Binding determinants of an antibody Fv against a Liquorilactobacillus hordei DUF5839 family protein

The starting design is an antibody Fv modelled against a DUF5839 family protein from Liquorilactobacillus hordei, with its heavy chain gripping an exposed loop and its light chain resting alongside. All structures and binding outcomes described here are computed; none has been measured.

Target sequence, possibly a single domain of the protein: MYTSINTILAKHLANDKIYMWFIPKGIGRSRAKIGKIAYVATTHGTKTVKIVGVANVKHASKKFKNVFKILD

Starting design: VH: QVQLVQSGAEVKKPGASVKVSCKASGYTFTDYVMHWVRQAPGQGLEWMGYILALNDYIEYNQKFKDRVTMTRDTSTSTVYMELSSLRSEDTAVYYCARLSGDGSYRSYWGQGTLVTVSS VL: DVVMTQSPLSLPVTLGQPASISCRSSQSFLARDGNTYLHWFQQRPGQSPRRLIYKVSERVSGVPDRFSGSGSGTDFTLKISRVEAEDVGVYYCSQSSYDPYTFGGGTKVEIK

Folding the sequences together gives this model.
């Protein structure tokens, strides 16, 4: 990936629907790799998701809830 | 209403390839992965992998990694599974499926495509 | 791979009576989020499979409450409290916590 990223495309574990989350600066955007696990904000609290893509979305912080952590 | 419609039955010789299609309708195609699952005659279900419609991210069952190719065409909302170097053991009904979704775990399956591999 | 083993392989049941299907895994498959992604599918004769139960005990919307799931660790059970004629078919447990997703060998439920 040669473009800057600020968003993950991810799915809840064992689920087929893809959602997007914003990656705040300072939590390691370069660690957002396909196959990695992330902790994300939802209306039902913190959830674990699998990263299946990355993107650069204009105004992503306004559109999407946050990634809290990207695991190794 | 979610529908998954697959291509028709195929008869192939060992060593050939088969490409099965699955046309999706009734939902936002690019928001979901699509699974492929097969069922040999009189046997259980075997997961082959999935493809994400949006960016073609793929997870394969390693058993099939060297012989299976999954693709999609977003303009027709269609996924494809191609299995090469066919053997008689590949005789099965092949299903496409959306196994879960938007907070619901209701599954949607295609009607199945019988692939018969015989000499 | 997480191997899923079902018993019995064949389960003849009198209409209106309970049925119980066992599923055992070769290892624990607790996912990183603390959930056990153990599911139950039904395949009626001549039809594609459908999910009945997800995450051990949760019913899919529209599935009758006579179907219930339970279990933990490596031992899981699907119960039908009162079998109806439409319940004839093959039942599969599956796990989706780890790749590859795996299915049990199936349990054929028949009315005797």

Binder residues carry the prefix H: or L: and are numbered sequentially along each chain; target residues have no prefix. The site centres on the loop from Leu13 to Ile18. Asp16 forms hydrogen bonds with H:Val33, H:His35, H:Leu99 and H:Ser100, while H:Asp31 and H:Tyr32 lie against Lys17. CDR-H2 covers a hydrophobic patch of Leu9, Ile18, Ile34 and Val52, and H:Glu59 pairs with Lys50. From CDR-L1, L:Asp33 and L:Tyr37 meet Leu13, and L:Arg32 meets Ile37. Each step is judged against the current lead, initially this design.

L:Asp33→Ala, compared with the starting design, produces looser predicted binding. The aspartate rests against Leu13, and the variant cannot be placed reliably on the target. Although alanine might seem a natural neighbour for leucine, it may be too small to keep the contact or to hold CDR-L1 in shape.

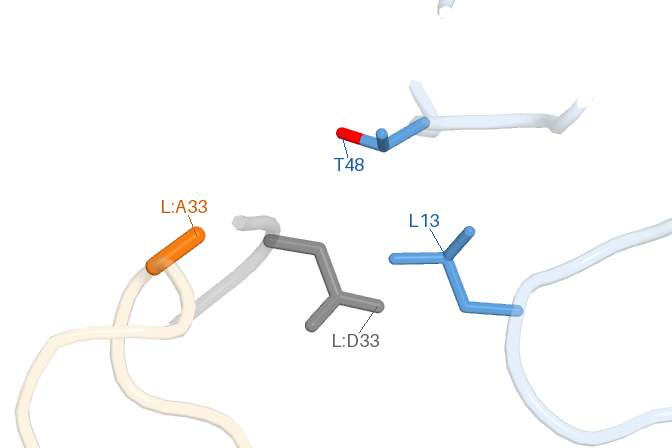
L:Asp33→Ala near Leu13 and Thr48, with the variant laid onto the earlier pose, the old side chain gray, the new one orange and target residues blue. Each close-up shows one of several predicted models, with close polar atoms joined by dashes; the text counts only contacts that most of the models share.

The L:Asp33→Glu variant, also built from the starting design, is predicted to be the weaker binder. The longer side chain leaves Leu13 for Thr46, Lys47 and Thr48, hydrogen bonding to both the backbone and side chain of Thr48. The heavy chain gains contacts around Lys11, Asn15 and Asp16, but L:Arg32 loses Ile37. The extra reach seems to shift the light chain into a less favourable seat.

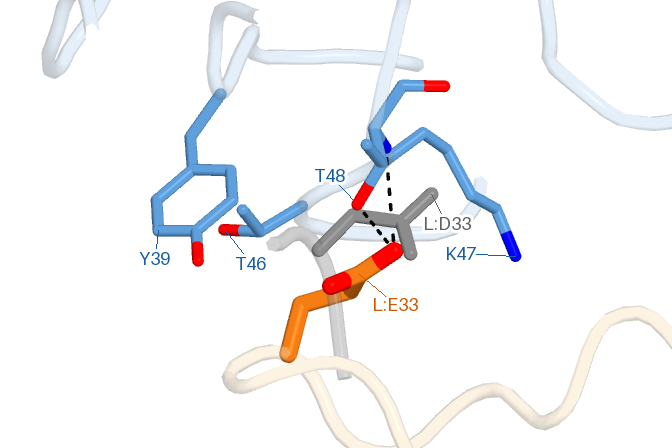
L:Asp33→Glu with Tyr39, Thr46, Lys47 and Thr48, the old binder laid onto the new pose.

With H:Val33→Phe installed, the Fv is expected to be a superior binder, and it becomes the current lead. Valine in this CDR-H1 position contacts only Asp16. Phenylalanine keeps that contact and its backbone hydrogen bond while reaching Lys11 and Val52, and H:Tyr50 gives up its own contact with Lys11. The ring probably fills space that valine leaves open, against surfaces that suit it: a branched hydrophobic residue and the aliphatic stem of a lysine.

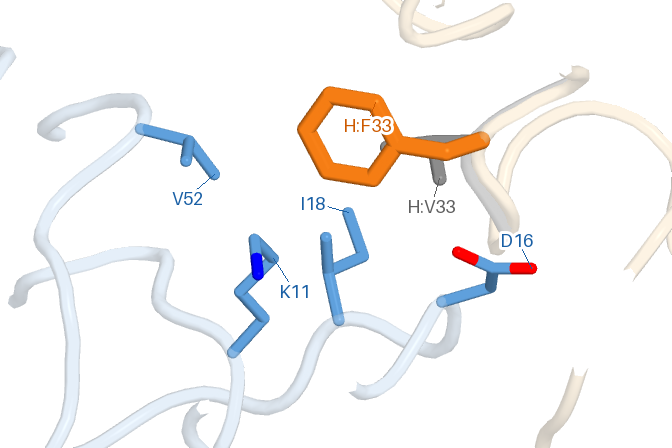
H:Val33→Phe with Lys11, Asp16, Ile18 and Val52.

When H:Gly101→Tyr is introduced into the current lead, predicted binding declines sharply. This CDR-H3 glycine only grazes Asn15 and Lys17 in the lead, and the variant has no dependable docked position. A light contact need not mean spare room: a ring could crowd the target loop or prevent a backbone turn that glycine allows.

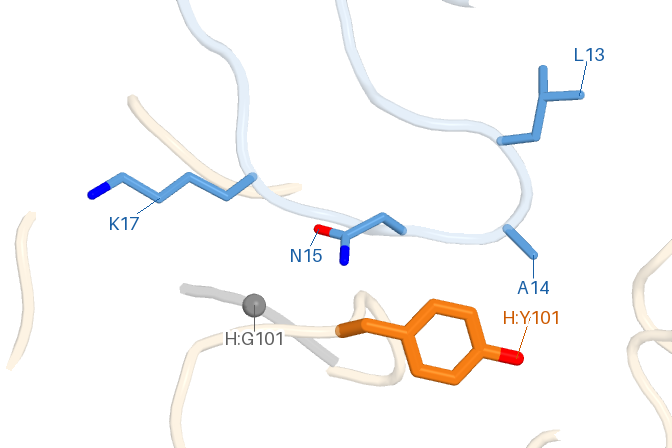
H:Gly101→Tyr near Leu13, Ala14, Asn15 and Lys17, the variant laid onto the earlier pose.

H:Gly101→Arg, compared with the same lead, produces much looser binding in the model. Again the glancing contacts with Asn15 and Lys17 give way to an uncertain placement. Positive charge near Lys17 may contribute, but the similar result with neutral tyrosine suggests that bulk or backbone geometry is the shared problem.

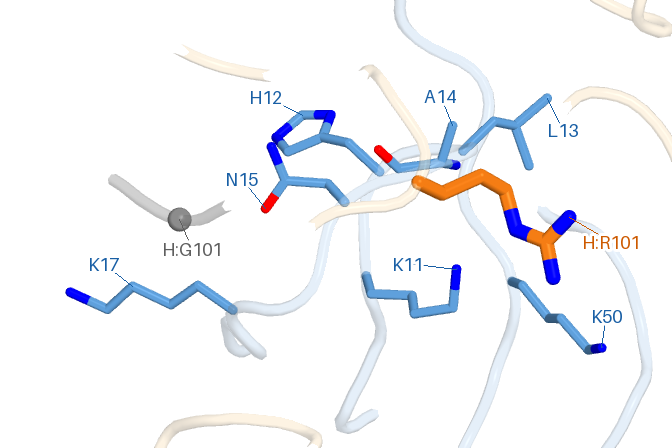
H:Gly101→Arg near Lys11, His12, Leu13, Ala14, Asn15, Lys17 and Lys50, the variant laid onto the earlier pose.

The H:Tyr105→Thr variant is computed to be by far the weaker binder. This CDR-H3 tyrosine just brushes Leu13, Ala14 and Asn15, yet with threonine no convincing complex emerges. Such faint contacts do not explain the loss; the ring may help support the binder's own loop.

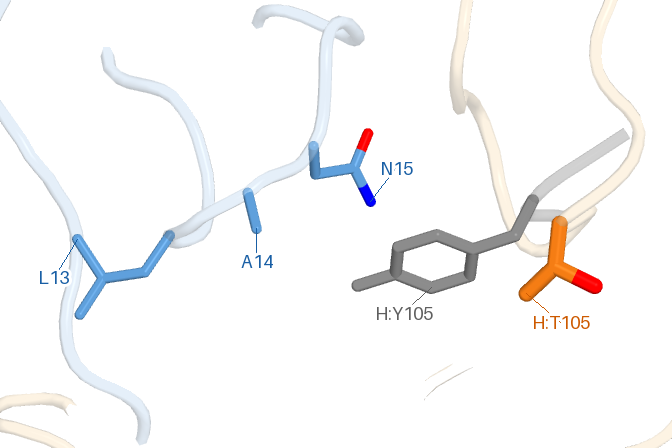
H:Tyr105→Thr with Leu13, Ala14 and Asn15.

With H:Tyr57→Arg installed, the Fv is predicted to be a greatly inferior binder. In the lead, this CDR-H2 tyrosine covers Ile34 and Val52 and hydrogen bonds to Lys50, whereas the variant's position on the target is unresolved. Arginine plausibly fits both roles badly, replacing a ring on a hydrophobic patch and bringing positive charge close to a lysine.

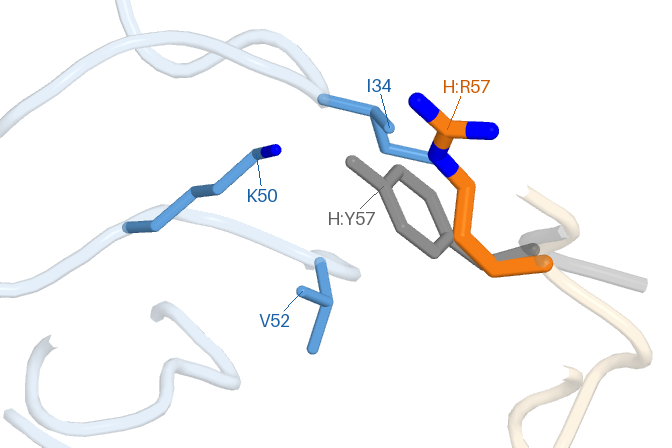
H:Tyr57→Arg near Ile34, Lys50 and Val52, the variant laid onto the earlier pose.

When H:Met34→Leu/H:Asp56→Gly/L:Ser96→Ala is introduced, predicted binding improves, and all three mutations pass into the current lead. Neither heavy-chain position, in CDR-H1 and CDR-H2 respectively, touches the target consistently before or after. In CDR-L3, L:Ala96 skims Ala14 just as serine does. The contacts leave the gain unexplained. Better internal packing or loop geometry is possible, but no single mutation can be credited.

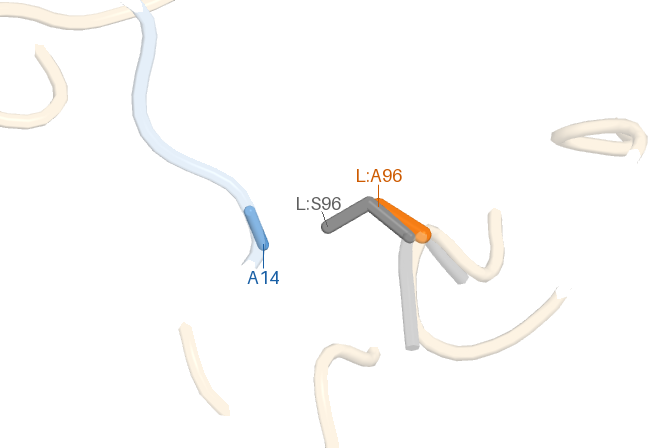
L:Ser96→Ala with Ala14.

H:Phe33→Leu, compared with the new lead, produces roughly equivalent predicted binding, and phenylalanine stays. Leucine keeps Lys11, Asp16 and the backbone hydrogen bond but loses Ile18 and Val52, both of which the ring reaches in this lead. Elsewhere, L:Asp99 gains a salt bridge with Lys50, and L:Tyr37 loses its hydrogen bond to the Leu13 backbone. These changes may offset one another, but aromaticity appears dispensable given a hydrophobic side chain that extends to Lys11.

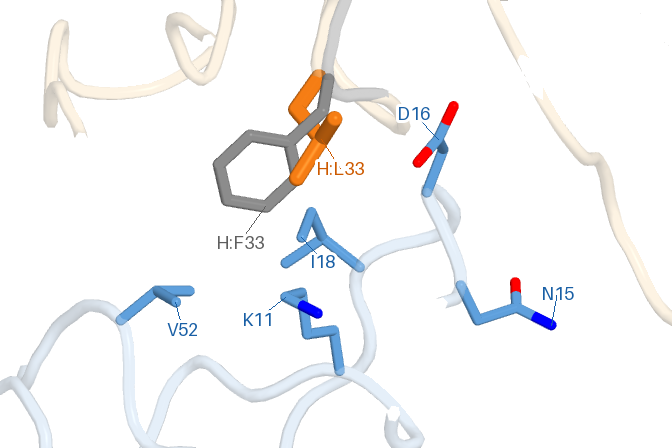
H:Phe33→Leu with Lys11, Asn15, Asp16, Ile18 and Val52.

The L:Asp33→Glu variant, built this time from the current lead, is predicted to be a much weaker binder. Glutamate again abandons Leu13, now for Lys47 and a hydrogen bond to the Thr48 backbone, and L:Arg32 again loses Ile37. A new hydrogen bond from H:Ser100 to the Ala14 backbone and a salt bridge from L:Asp99 to Lys50 do not compensate. Together with the alanine result, this suggests that the position needs both the length and the polarity of aspartate.

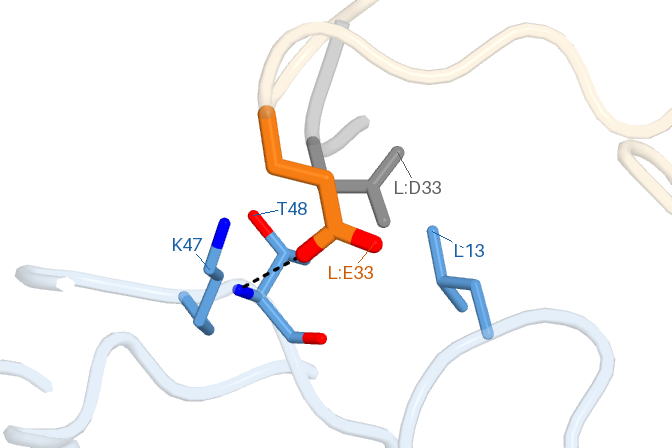
L:Asp33→Glu with Leu13, Lys47 and Thr48, the old binder laid onto the new pose.

With H:Leu54→Arg/L:Asp99→Glu installed, the Fv is modelled as a superior binder and becomes the current lead. In CDR-H2, where leucine touches Ile18 alone in the preceding lead, arginine lies along both Leu9 and Ile18, presumably using its long aliphatic stem. In CDR-L3, the aspartate has no persistent contact, while glutamate, one methylene longer, forms a salt bridge with Lys50. Either or both could account for the gain.

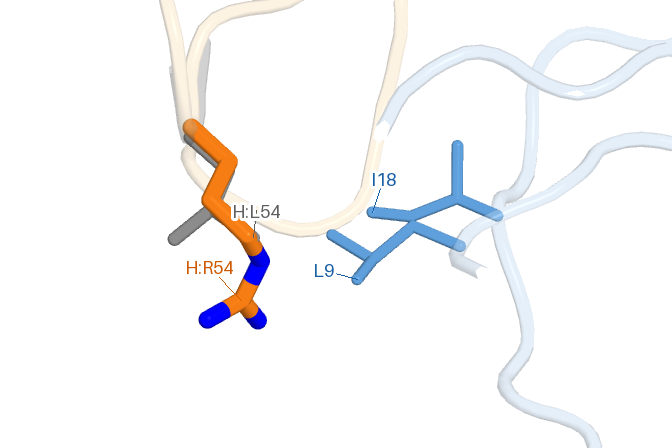
H:Leu54→Arg with Leu9 and Ile18.

When H:Tyr57→Gly is introduced into this lead, predicted binding declines. The contacts with Ile34 and Val52 and the hydrogen bond to Lys50 all disappear, and a new hydrogen bond from H:Tyr105 to Asn15 does not make up for them. Since uncharged glycine also loses ground, the arginine result probably reflects the missing tyrosine as well as any charge repulsion.

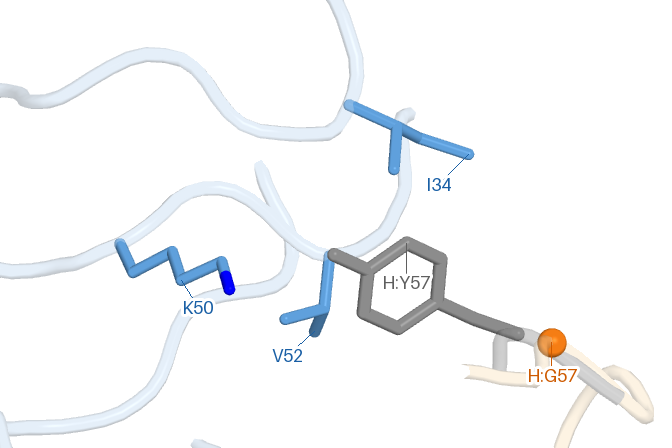
H:Tyr57→Gly with Ile34, Lys50 and Val52.

H:Ser100→Thr, compared with the current lead, produces tighter predicted binding and is carried forward. Threonine in this CDR-H3 position preserves the contact with Asn15 and both hydrogen bonds to Asp16. The additions lie elsewhere, with H:Tyr50 hydrogen bonding to Lys50 and H:Tyr105 to Asn15. The β-branched side chain may steady the loop while retaining the hydroxyl, although the position's own contacts reveal no cause.

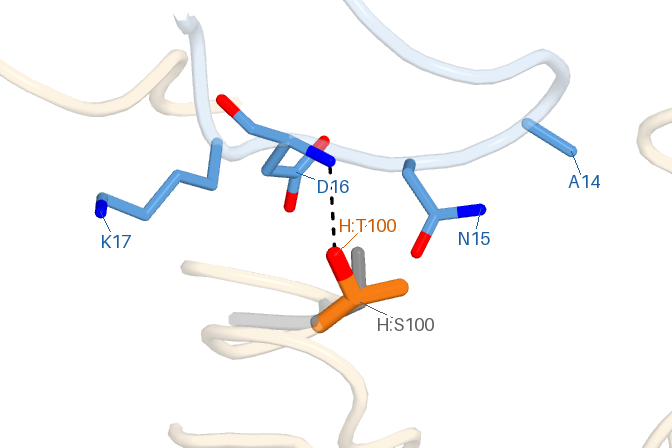
H:Ser100→Thr with Ala14, Asn15, Asp16 and Lys17.

The L:Tyr37→Leu variant is expected to be much the weaker binder. Tyrosine lies against Leu13 and Ala14 and hydrogen bonds to the Leu13 backbone. Leucine keeps only Ala14, and the bond between H:Tyr105 and Asn15 is also lost. The ring's reach and its hydroxyl seem to secure this end of the target loop in a way that a shorter, nonpolar residue cannot.

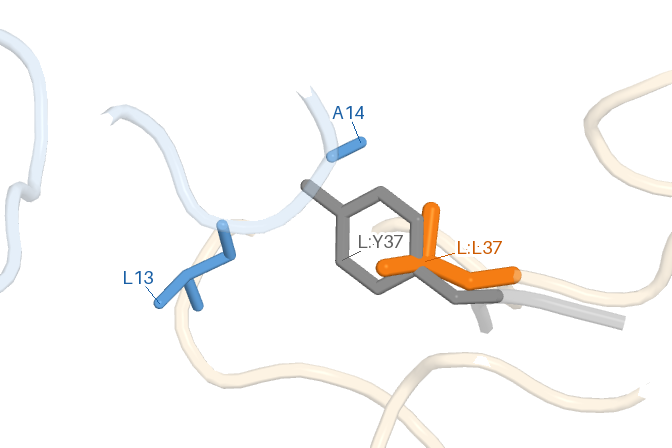
L:Tyr37→Leu with Leu13 and Ala14.

With H:Phe33→Met/H:Arg98→Lys/H:Asp102→Tyr installed, the Fv is predicted to be a far inferior binder. Methionine retains all of phenylalanine's contacts, and H:Lys98 in CDR-H3 approaches Asp16 as faintly as arginine does. Further along that loop, H:Asp102 forms a salt bridge with Lys17 and a hydrogen bond to Tyr19, whereas tyrosine merely leans on Tyr19. H:Asp31 also loses Lys17, and H:Arg54 loses Ile18. Disruption around Lys17 is a plausible cause, but the three mutations are not tested separately.

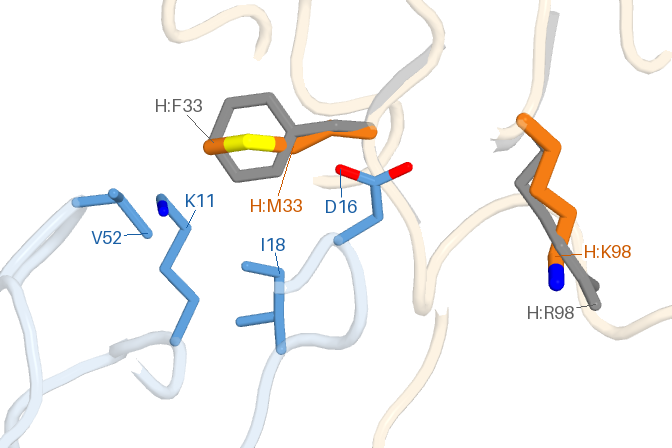
H:Phe33→Met/H:Arg98→Lys with Lys11, Asp16, Ile18 and Val52.

The best design overall carries H:Val33→Phe/H:Met34→Leu/H:Leu54→Arg/H:Asp56→Gly/H:Ser100→Thr/L:Ser96→Ala/L:Asp99→Glu. Its interface is modelled with confidence, and it is predicted to bind far better than the starting design.

Final design: VH: QVQLVQSGAEVKKPGASVKVSCKASGYTFTDYFLHWVRQAPGQGLEWMGYILARNGYIEYNQKFKDRVTMTRDTSTSTVYMELSSLRSEDTAVYYCARLTGDGSYRSYWGQGTLVTVSS VL: DVVMTQSPLSLPVTLGQPASISCRSSQSFLARDGNTYLHWFQQRPGQSPRRLIYKVSERVSGVPDRFSGSGSGTDFTLKISRVEAEDVGVYYCSQASYEPYTFGGGTKVEIK

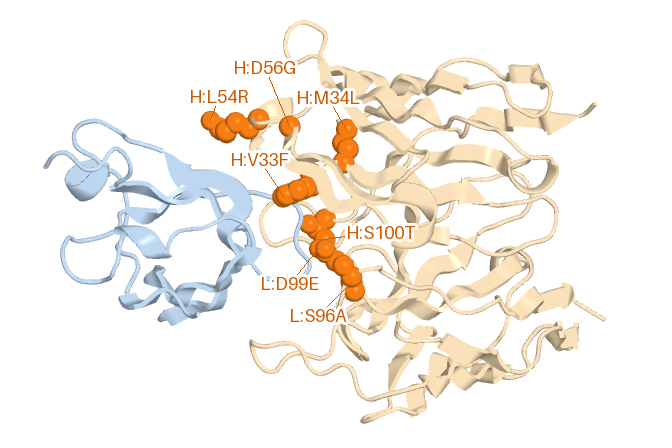
The whole final complex, with the target pale blue, the binder pale orange and the side chains that differ from the start as orange spheres.

For this target, the predictions favour a binder that surrounds Asp16 with hydrogen bonds, from H:His35, the backbones of H:Phe33 and H:Leu99, and H:Thr100, which is preferred to serine. They favour a sizeable hydrophobic residue at H:33, phenylalanine or leucine, that reaches Lys11. They also favour tyrosines at H:57, over Ile34 and Val52, and at L:37, against Leu13 and Ala14. Acidic partners for the lysines, H:Asp102 for Lys17 and L:Glu99 for Lys50, and the long H:Arg54 over Leu9 and Ile18 belong to the best model, though their support comes from combined mutations. The changes to avoid are large side chains at H:Gly101, removal of the ring from H:Tyr105 or the other two key tyrosines, and shortening or lengthening L:Asp33, even where the substitution offers new hydrogen bonds.